# Swapping residues in a nanobody against an Acetobacteraceae outer membrane protein

The target is an outer membrane protein from Acetobacteraceae, possibly a single domain of it: MAQAAQASTHVQTTRIEVNGYTDNSAAHPGPRGEKYNLGLSLRRAESVKAELVHDGVPASAIDIHGYGEAHPLVPTGPNTREPQNRRVEIILH

The starting nanobody, numbered sequentially rather than by an antibody scheme: EVQLVESGGGLVQPGGSLRLSCAASGFYSKYAYLSWVRQAPGKGLEWVATIDPDGKERDYVDSVKGRFTISRDNAKKSLYLQMNSLRAEDTAVYYCAKTFGTPIPGDFYYRGQGTLVTVSS

Computed backbone of the complex, before any changes:
């Protein structure tokens, strides 16, 4: 992973995926909270993309997605704060 | 070259407070996520808090939430951690880090040499 990331900045790799996530806690229960978390997860991915671009990664190499509460890294019960699920994943292809 | 220099650590009694500072250089801090991570004696690195580039989104490990406050001053290229209600388990070397969002175990990031916080029993 670390060597692939360094290689991507020097070899002009074709794709970097930046995926934002939240835990399943929200100020509003139900669909309203889910929509809020989708928006939040996308904003996180956008911010990390901007950070990568300023570090020298071409914007055209980066795709972003916001997944909200989907795909928890640590399974939890409902409405549960979990810092490891409030994450951004960077994937090199 | 990214440089991060932490300061403000020391010896404090349980229930006390400390404020850590971090001077950052070698990157345009307006676009950087900044984090505090810590390493207790004999343990691995633990993520403590993250603040987004404009300071509007702040996130904390649950064990410090309500007691610690992360903040930044982009004009001064500085990151801060206000630590209140300190406990023995907060004893650690604290590192300022440039991260890509909130770090999870195994993430690559740049960090300083750390500042020691000791909460005496």
């Amino acid at each position: 992973m670390a060597q692939a990331a360094q290689a991507s900045t020097h070899v002009q790799t074709t794709r970097i995926e930046v995926n934002g996530y939240t835990d399943n806690s929200a100020a509003h229960p139900g669909p309203r909270g889910e929509k809020y978390n989708l928006g939040l997860s996308l904003r996180r991915a956008e911010s990390v993309k901007a950070e990568l671009v300023h570090d020298g990664v071409p914007a055209s190499a980066i795709d972003i997605h916001g997944y909200g509460e989907a795909h928890p890294l640590v399974p939890t019960g409902p409405n549960t704060r979990e810092p490891q699920n409030r994450r951004v994943e960077i994937i090199l292809h | 070259e990214v440089q991060l220099v932490e300061s403000g650590g020391g010896l404090v009694q349980p229930g006390g407070s400390l404020r850590l500072s971090c001077a950052a250089s070698g990157f345009y801090s307006k676009y950087a996520y900044l984090s505090w991570v810590r390493q207790a004696p004999g343990k691995g690195l633990e993520w403590v808090a993250t603040i987004d580039p404009d300071g509007k989104e702040r996130d904390y490990v649950d064990s410090v939430k309500g007691r610690f406050t992360i903040s930044r001053d982009n004009a001064k290229k500085s990151l801060y951690l206000q630590m209140n209600s300190l406990r023995a388990e907060d004893t650690a070397v604290y590192y300022c880090a440039k991260t890509f969002g909130t770090p999870i175990p195994g993430d690559f990031y740049y960090r300083g040499q750390g500042t020691l916080v000791t909460v005496s029993s």

All structures and binding outcomes here are computed predictions, with no measurements behind them.

## Round 1: Glu57Ile + Asp59Tyr

The model estimates that Glu57Ile + Asp59Tyr greatly diminishes binding. In the starting design, these CDR2 acids form salt bridges, Glu57 with target Arg44 and Asp59 with target Arg86. Neither replacement is charged, and no reliable bound pose emerges. Lost charge pairing is the likely cause, though neither swap is tested alone. The starting design remains the template, meaning the best design so far.

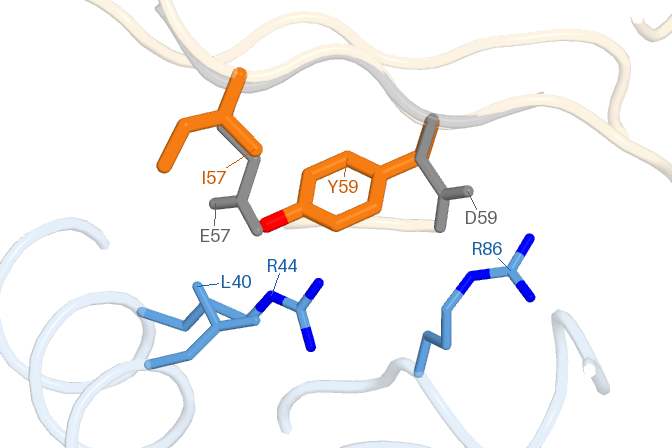
Glu57Ile + Asp59Tyr overlaid on the template's pose, with old side chains gray, new ones orange, and target Leu40, Arg44 and Arg86 blue. These views use one predicted model apiece and draw its polar contacts as dashes; the text goes by what most predictions agree on, which may be fewer bonds.

## Round 2: Tyr31His + Asp107Asn

Once Tyr31His + Asp107Asn is in the sequence, predicted affinity is higher. In CDR1, Tyr31 rests against target His54, and histidine keeps that contact while adding a hydrogen bond. In CDR3, Asp107 has no steady partner, whereas asparagine, whose amide can donate hydrogen bonds, bonds to the backbone of target Val88. Either swap could account for the gain, and both enter the template.

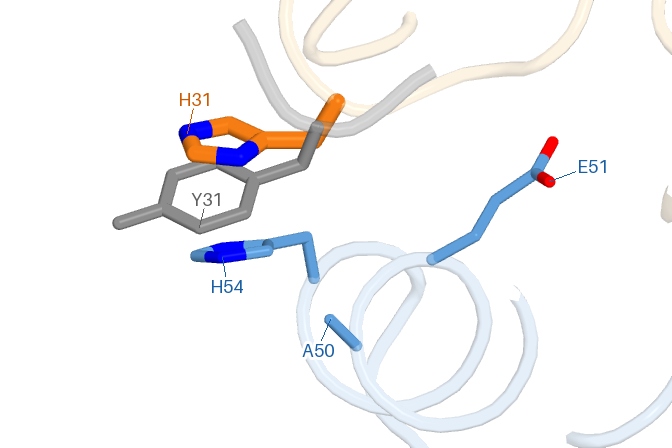
Tyr31His beside target Ala50, Glu51 and His54.

## Round 3: Tyr28Ser + His31Tyr + Lys98His + Phe100Ile

For the Tyr28Ser + His31Tyr + Lys98His + Phe100Ile variant, modeled binding deteriorates sharply. In the template, Tyr28 and His31 touch target His54, while Lys98 in CDR3 forms salt bridges with target Glu51 and Asp55. Nearby, Phe100 lies against target Val48, Glu51, Leu52 and Ile90. The variant cannot be placed confidently. A mostly neutral histidine and a smaller isoleucine plausibly weaken the CDR3 contacts, but the blame cannot be divided.

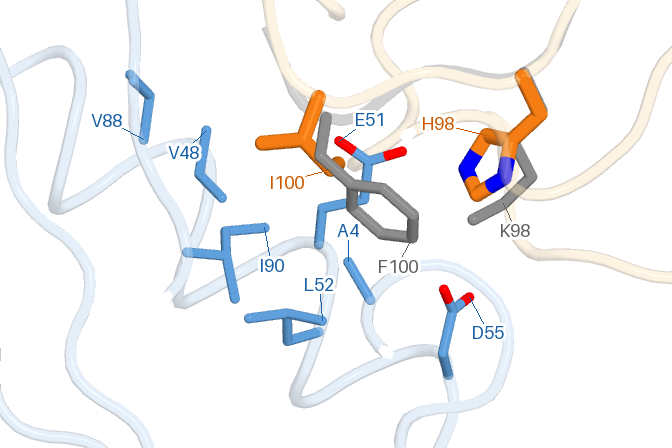
Lys98His + Phe100Ile overlaid on the template's pose, near target Val48, Glu51, Leu52, Asp55 and Ile90.

## Round 4: Phe100Met + Tyr109His

The Phe100Met + Tyr109His pair strongly reduces predicted affinity, leaving no dependable pose. Binder Tyr109 has no steady target contact, so suspicion falls on position 100, where flexible methionine may cover the largely hydrophobic patch less well than a flat ring. An indirect effect of Tyr109His on CDR3 remains possible.

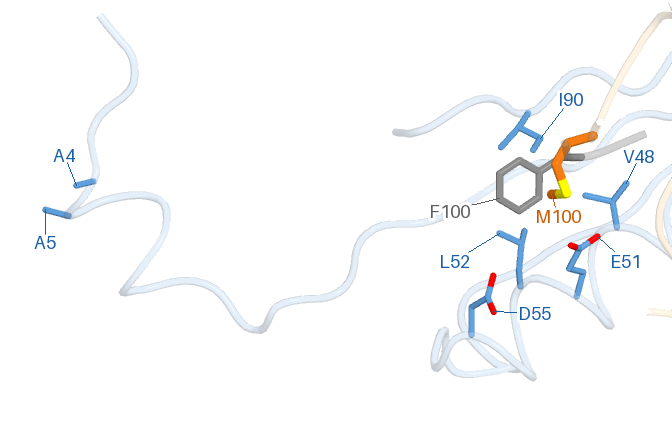
Phe100Met among target Val48, Glu51, Leu52 and Ile90.

## Round 5: Phe108Ile

If Phe108Ile is made, binding is expected to be badly compromised. Phe108 in CDR3 leans on target Met1, and with isoleucine the model finds no convincing complex. That contact at the chain's tip hardly explains so large a loss, so the ring may also support the shape of CDR3.

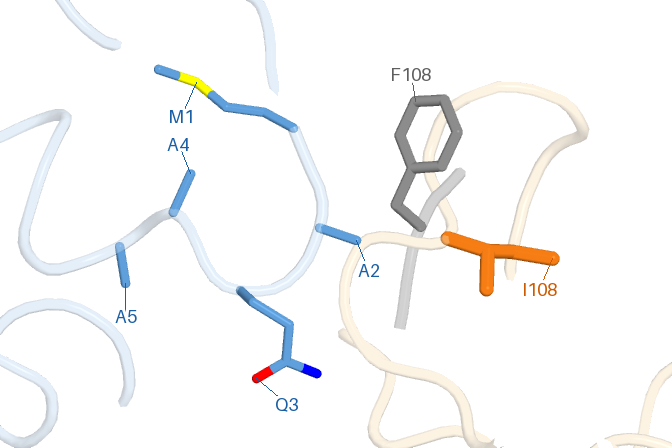
Phe108Ile beside the target stretch from Met1 to Ala5.

## Round 6: Tyr33Arg

What is modeled here is Tyr33Arg, and it appears to impair binding severely. Tyr33 in CDR1 sits against Ser47 and Val48 on the target helix and makes a backbone hydrogen bond to target Glu51. The arginine variant has no trustworthy pose. It gives up the aromatic ring and may also bring a positive charge too close to target Arg44.

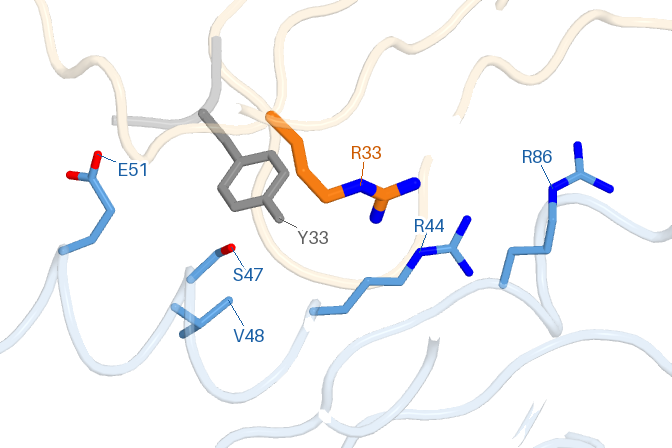
Tyr33Arg with target Arg44, Ser47, Val48, Glu51 and Arg86.

## Round 7: Tyr28Met

The model estimates that Tyr28Met boosts binding. This CDR1 position packs against target His54 both before and after, so the contacts do not explain the gain. Flexible methionine may simply settle more comfortably against the histidine ring. Met28 joins His31 and Asn107 in the template.

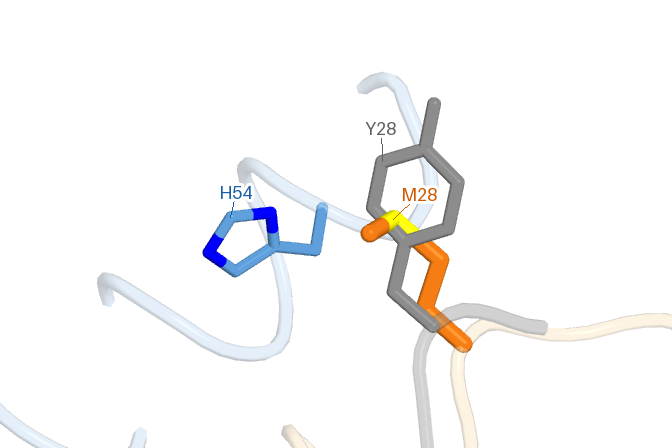
Tyr28Met next to target His54.

## Round 8: His31Tyr + Thr102Leu

With His31Tyr + Thr102Leu in the sequence, computed affinity is much lower. The pair removes the histidine that hydrogen bonds to target His54 and enlarges a CDR3 residue that only grazes target Pro83 and Arg86. No clear binding mode results. Tyr31 is compatible with the starting complex, so the contacts offer no simple explanation for a loss this large.

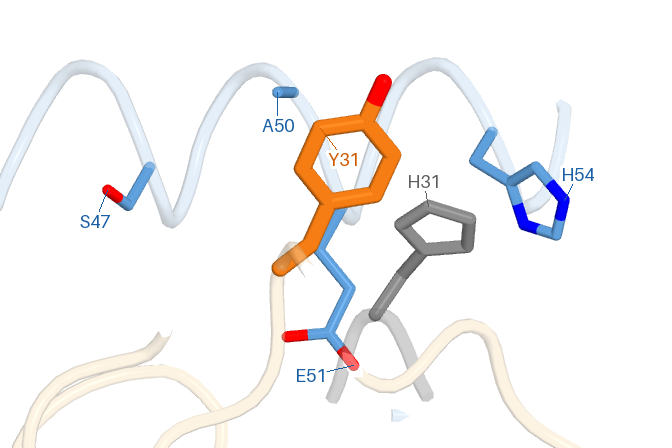
His31Tyr near target Ser47, Ala50, Glu51 and His54.

## Round 9: Phe100Tyr

For the Phe100Tyr variant, predicted binding stays about the same. The ring still covers target Val48, Glu51, Leu52 and Ile90, and the tyrosine adds a hydrogen bond to target Asp55. Meanwhile, binder Asn107 loses a hydrogen bond that it makes to the backbone of target Ile90 in the template. The gain and loss may cancel, and the template keeps Phe100.

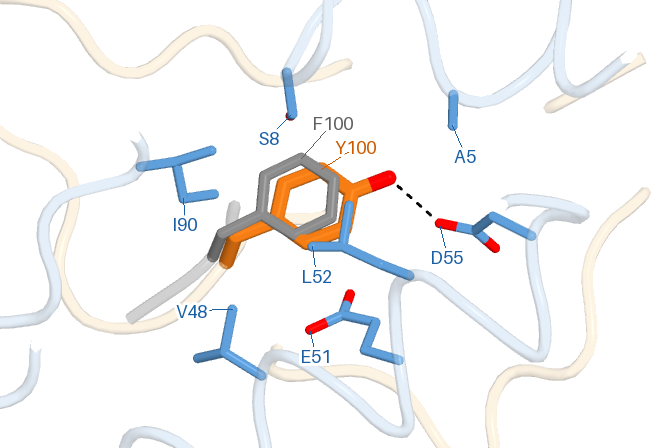
Phe100Tyr among target Val48, Glu51, Leu52, Asp55 and Ile90.

## Round 10: Phe27Ala + Ala32Gly + Lys98Gln + Phe100Leu

The Phe27Ala + Ala32Gly + Lys98Gln + Phe100Leu combination cuts modeled affinity drastically, and the pose becomes uncertain. Phe27 has no stable target contact, while Ala32 touches target Glu51 and loses its methyl group on becoming glycine. Glutamine cannot replace the charge of Lys98, and leucine offers less surface than Phe100. Several swaps thus probably erode the grip around target Glu51 together.

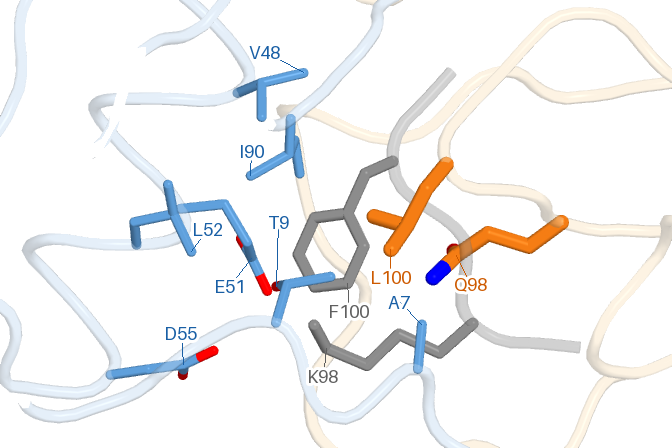
Lys98Gln + Phe100Leu with target Val48, Glu51, Leu52, Asp55 and Ile90.

## Round 11: Phe27Tyr + Thr99Ile + Phe100Leu + Gly101Asp

If Phe27Tyr + Thr99Ile + Phe100Leu + Gly101Asp is introduced, binding is predicted to suffer heavily. In the template, Phe27 has no regular partner, Thr99 brushes target Glu51 and Gly101 just reaches target Val48. The variant yields no credible complex. Losing the Phe100 ring and putting an acid beside a hydrophobic valine are both plausible causes, though neither is isolated.

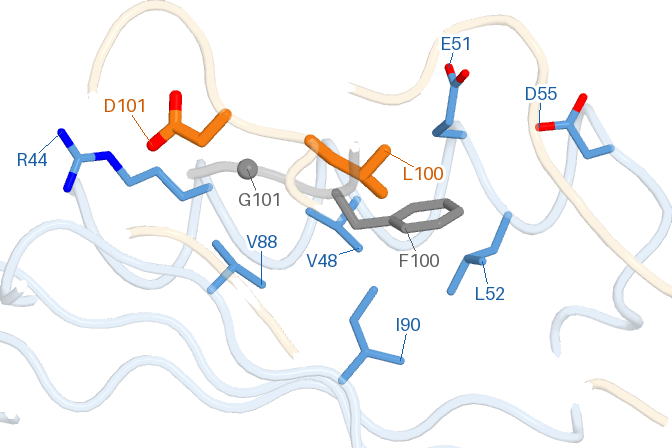
Phe100Leu + Gly101Asp near target Arg44, Val48, Glu51, Val88 and Ile90.

## Round 12: Ala32Tyr

The swap modeled here is Ala32Tyr, and it appears to weaken binding greatly. Like alanine, tyrosine touches target Glu51, and it also packs against target His54 and hydrogen bonds to His54 and Asp55.

However, the pose shifts. Although binder Tyr109 now reaches target Met1, His31 loses its hydrogen bond to target His54, Ile104 leaves target Leu73, and Asn107 releases the backbone of target Val88. The bulky ring seems to win its local contacts by displacing the rest of the interface, which is why a swap should be judged across the whole site.

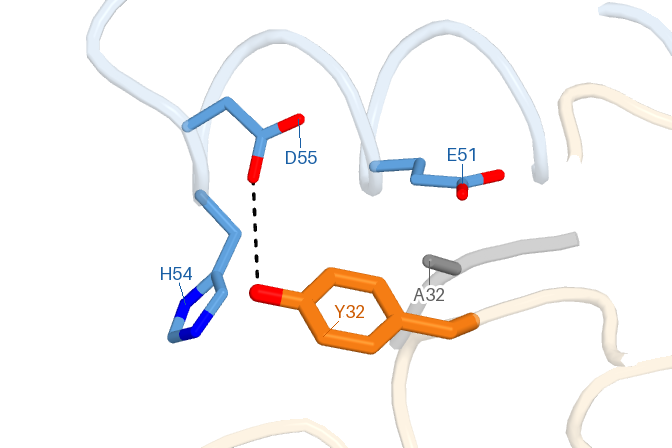
Ala32Tyr beside target Glu51, His54 and Asp55.

## Round 13: Ala32His + Tyr33Lys + Asp59Tyr + Thr99Tyr

By the model's estimate, Ala32His + Tyr33Lys + Asp59Tyr + Thr99Tyr diminishes binding steeply, with no well-defined pose. Rings replace the small Ala32 and Thr99 beside target Glu51, and lysine replaces the ring lying on target Ser47 and Val48. Asp59, which touches target Pro83 and pairs with target Arg86, loses its charge. Crowding and lost contacts could both contribute.

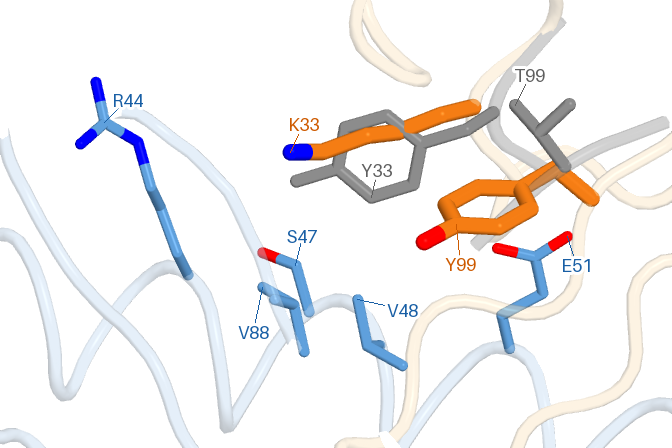
Tyr33Lys + Thr99Tyr overlaid on the template's pose, near target Arg44, Ser47, Val48 and Glu51.

## Round 14: Lys98Asn

Once Lys98Asn is in place, expected affinity is far lower. Lysine reaches target Glu51 and Asp55, acids one helical turn apart. Asparagine is short and neutral, and the model can no longer position the nanobody reliably. Because this swap stands alone, it is good evidence that a long, positive side chain matters here.

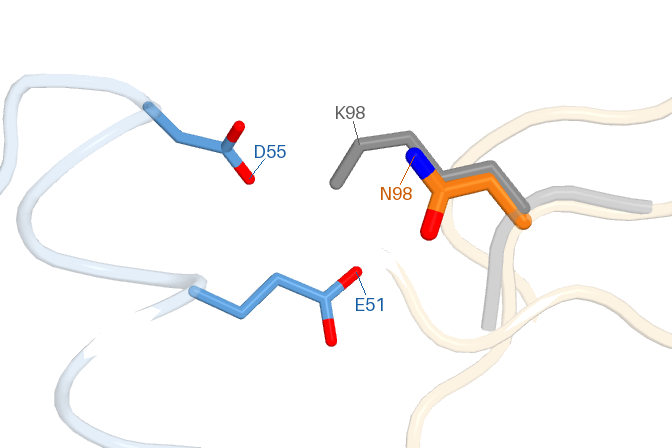
Lys98Asn overlaid on the template's pose, with target Glu51 and Asp55.

## Round 15: Phe100Tyr + Ile104Leu

For the Phe100Tyr + Ile104Leu variant, computed binding is essentially unchanged. Tyr100 retains the ring's contacts, extends its packing to target Ala5 and Asp55, and again hydrogen bonds to Asp55. In CDR3, Ile104 touches target Leu73, Arg87 and Glu89, but leucine keeps only Arg87. Binder Asn107 also loses its bonds to the backbone of target Val88 and Ile90. This looks like another even trade, and neither swap is kept.

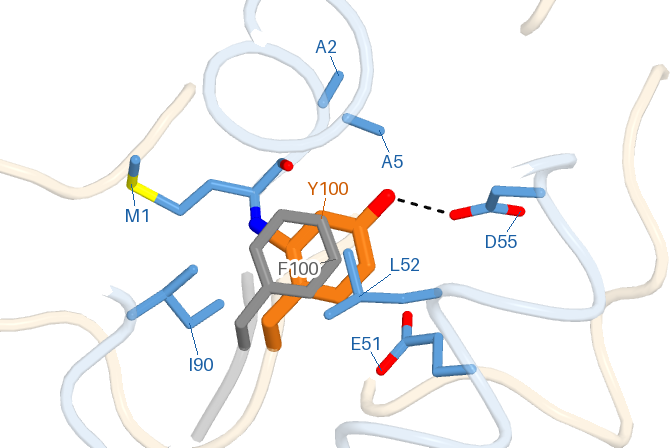
Phe100Tyr with target Ala5, Glu51, Leu52, Asp55 and Ile90.

## Round 16: Thr99His

The Thr99His swap markedly reduces predicted affinity and leaves the pose unresolved. Thr99 makes only glancing contact with target Glu51, too little to explain the result. It sits between binder Lys98 and Phe100, so a larger side chain might disturb how CDR3 presents them.

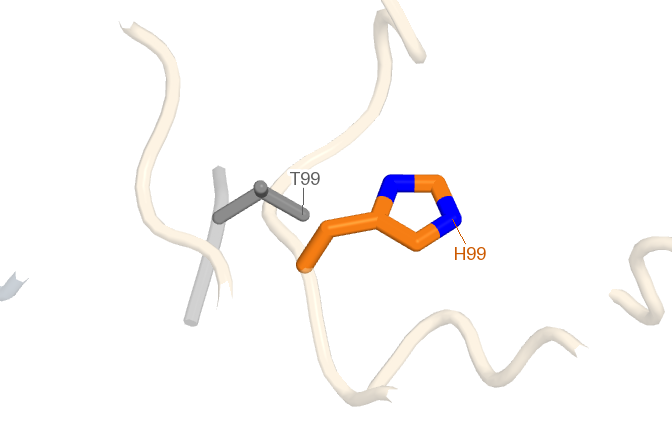
Thr99His, with no target residue close enough to be drawn.

## Round 17: His31Phe + Lys98Tyr

If His31Phe + Lys98Tyr is made, modeled binding is severely compromised. Phenylalanine cannot reproduce the side-chain hydrogen bonding of His31 with target His54, and tyrosine cannot form salt bridges with target Glu51 and Asp55. No reliable complex emerges. Given round 14, losing Lys98 may be enough to explain this.

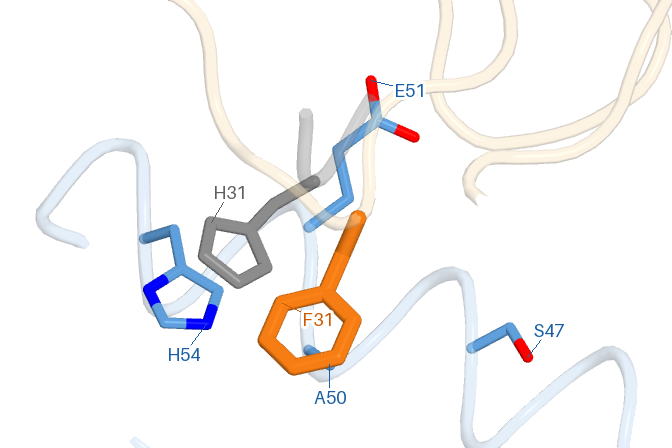
His31Phe overlaid on the template's pose, near target Ser47, Ala50, Glu51 and His54.

## Round 18: His31Tyr + Lys56Arg + Phe100Tyr + Thr102Leu

What is modeled in this case is His31Tyr + Lys56Arg + Phe100Tyr + Thr102Leu, and it appears to enhance binding. Tyr31 stays against target His54 but gives up the hydrogen bond. Tyr100 keeps the ring's packing and bonds to target Asp55. Leu102 settles onto target Pro83, which threonine only skims, and binder Asn107 gains packing against target Ile90. Position 56 in CDR2 has no steady target contact as either lysine or arginine.

On this same template, His31Tyr + Thr102Leu fares far worse and Phe100Tyr is neutral. The gain therefore seems to depend on the combination or on an indirect effect of Arg56, and the contacts cannot tell which. All four swaps are kept.

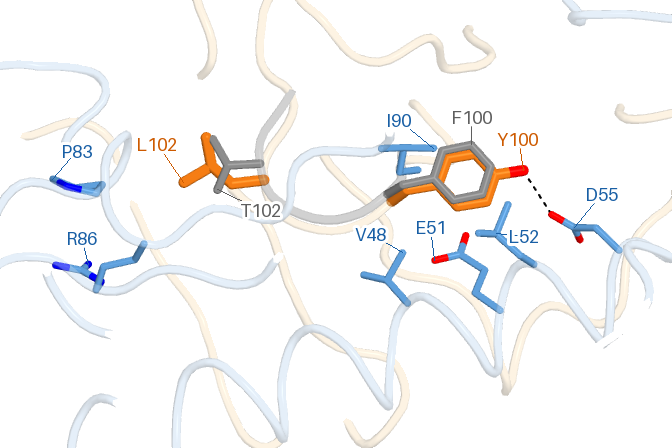
Phe100Tyr + Thr102Leu with target Val48, Glu51, Asp55, Pro83, Arg86 and Ile90.

## The final design and what the target wants

The best design comes from round 18 and is predicted to bind far better than the start. It carries Tyr28Met + Lys56Arg + Phe100Tyr + Thr102Leu + Asp107Asn, with position 31 back at tyrosine, and its interface is modeled with confidence.

Final sequence: EVQLVESGGGLVQPGGSLRLSCAASGFMSKYAYLSWVRQAPGKGLEWVATIDPDGRERDYVDSVKGRFTISRDNAKKSLYLQMNSLRAEDTAVYYCAKTYGLPIPGNFYYRGQGTLVTVSS

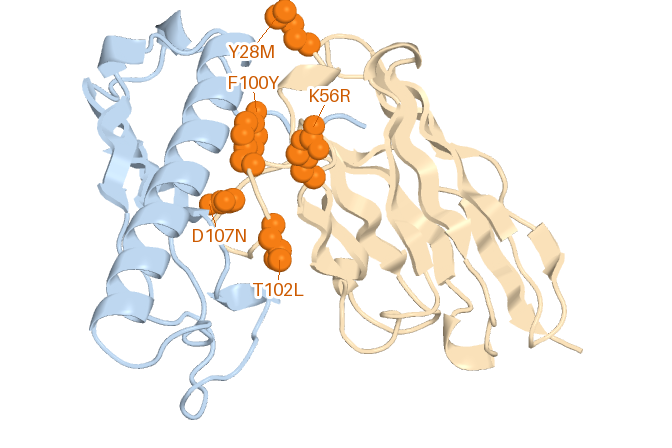
The final complex, with the target pale blue, the binder pale orange, and side chains that differ from the start as orange spheres.

Along the target helix, the predictions favor a positive Lys98 facing target Glu51 and Asp55, an aromatic Tyr33 over target Ser47 and Val48, and phenylalanine or tyrosine at binder position 100 against target Val48, Leu52 and Ile90. Target His54 suits methionine at binder position 28 and, depending on the other swaps, histidine or tyrosine at 31.

Beyond that helix, they favor the amide of Asn107 at the backbone of target Val88 and Ile90, an acidic Asp59 opposite target Arg86, and the Phe108 ring near the target's N-terminus. Hydrophobic Ile104 lies on target Arg87 and Glu89, while framework Trp47 and Leu102 cover target Pro83, although Leu102 is supported only in the final combination.

The predictions argue against neutralizing Lys98, removing the CDR2 acids together, replacing the rings at binder positions 33, 100 or 108 with nonaromatic side chains, and adding bulk at 32 or 99.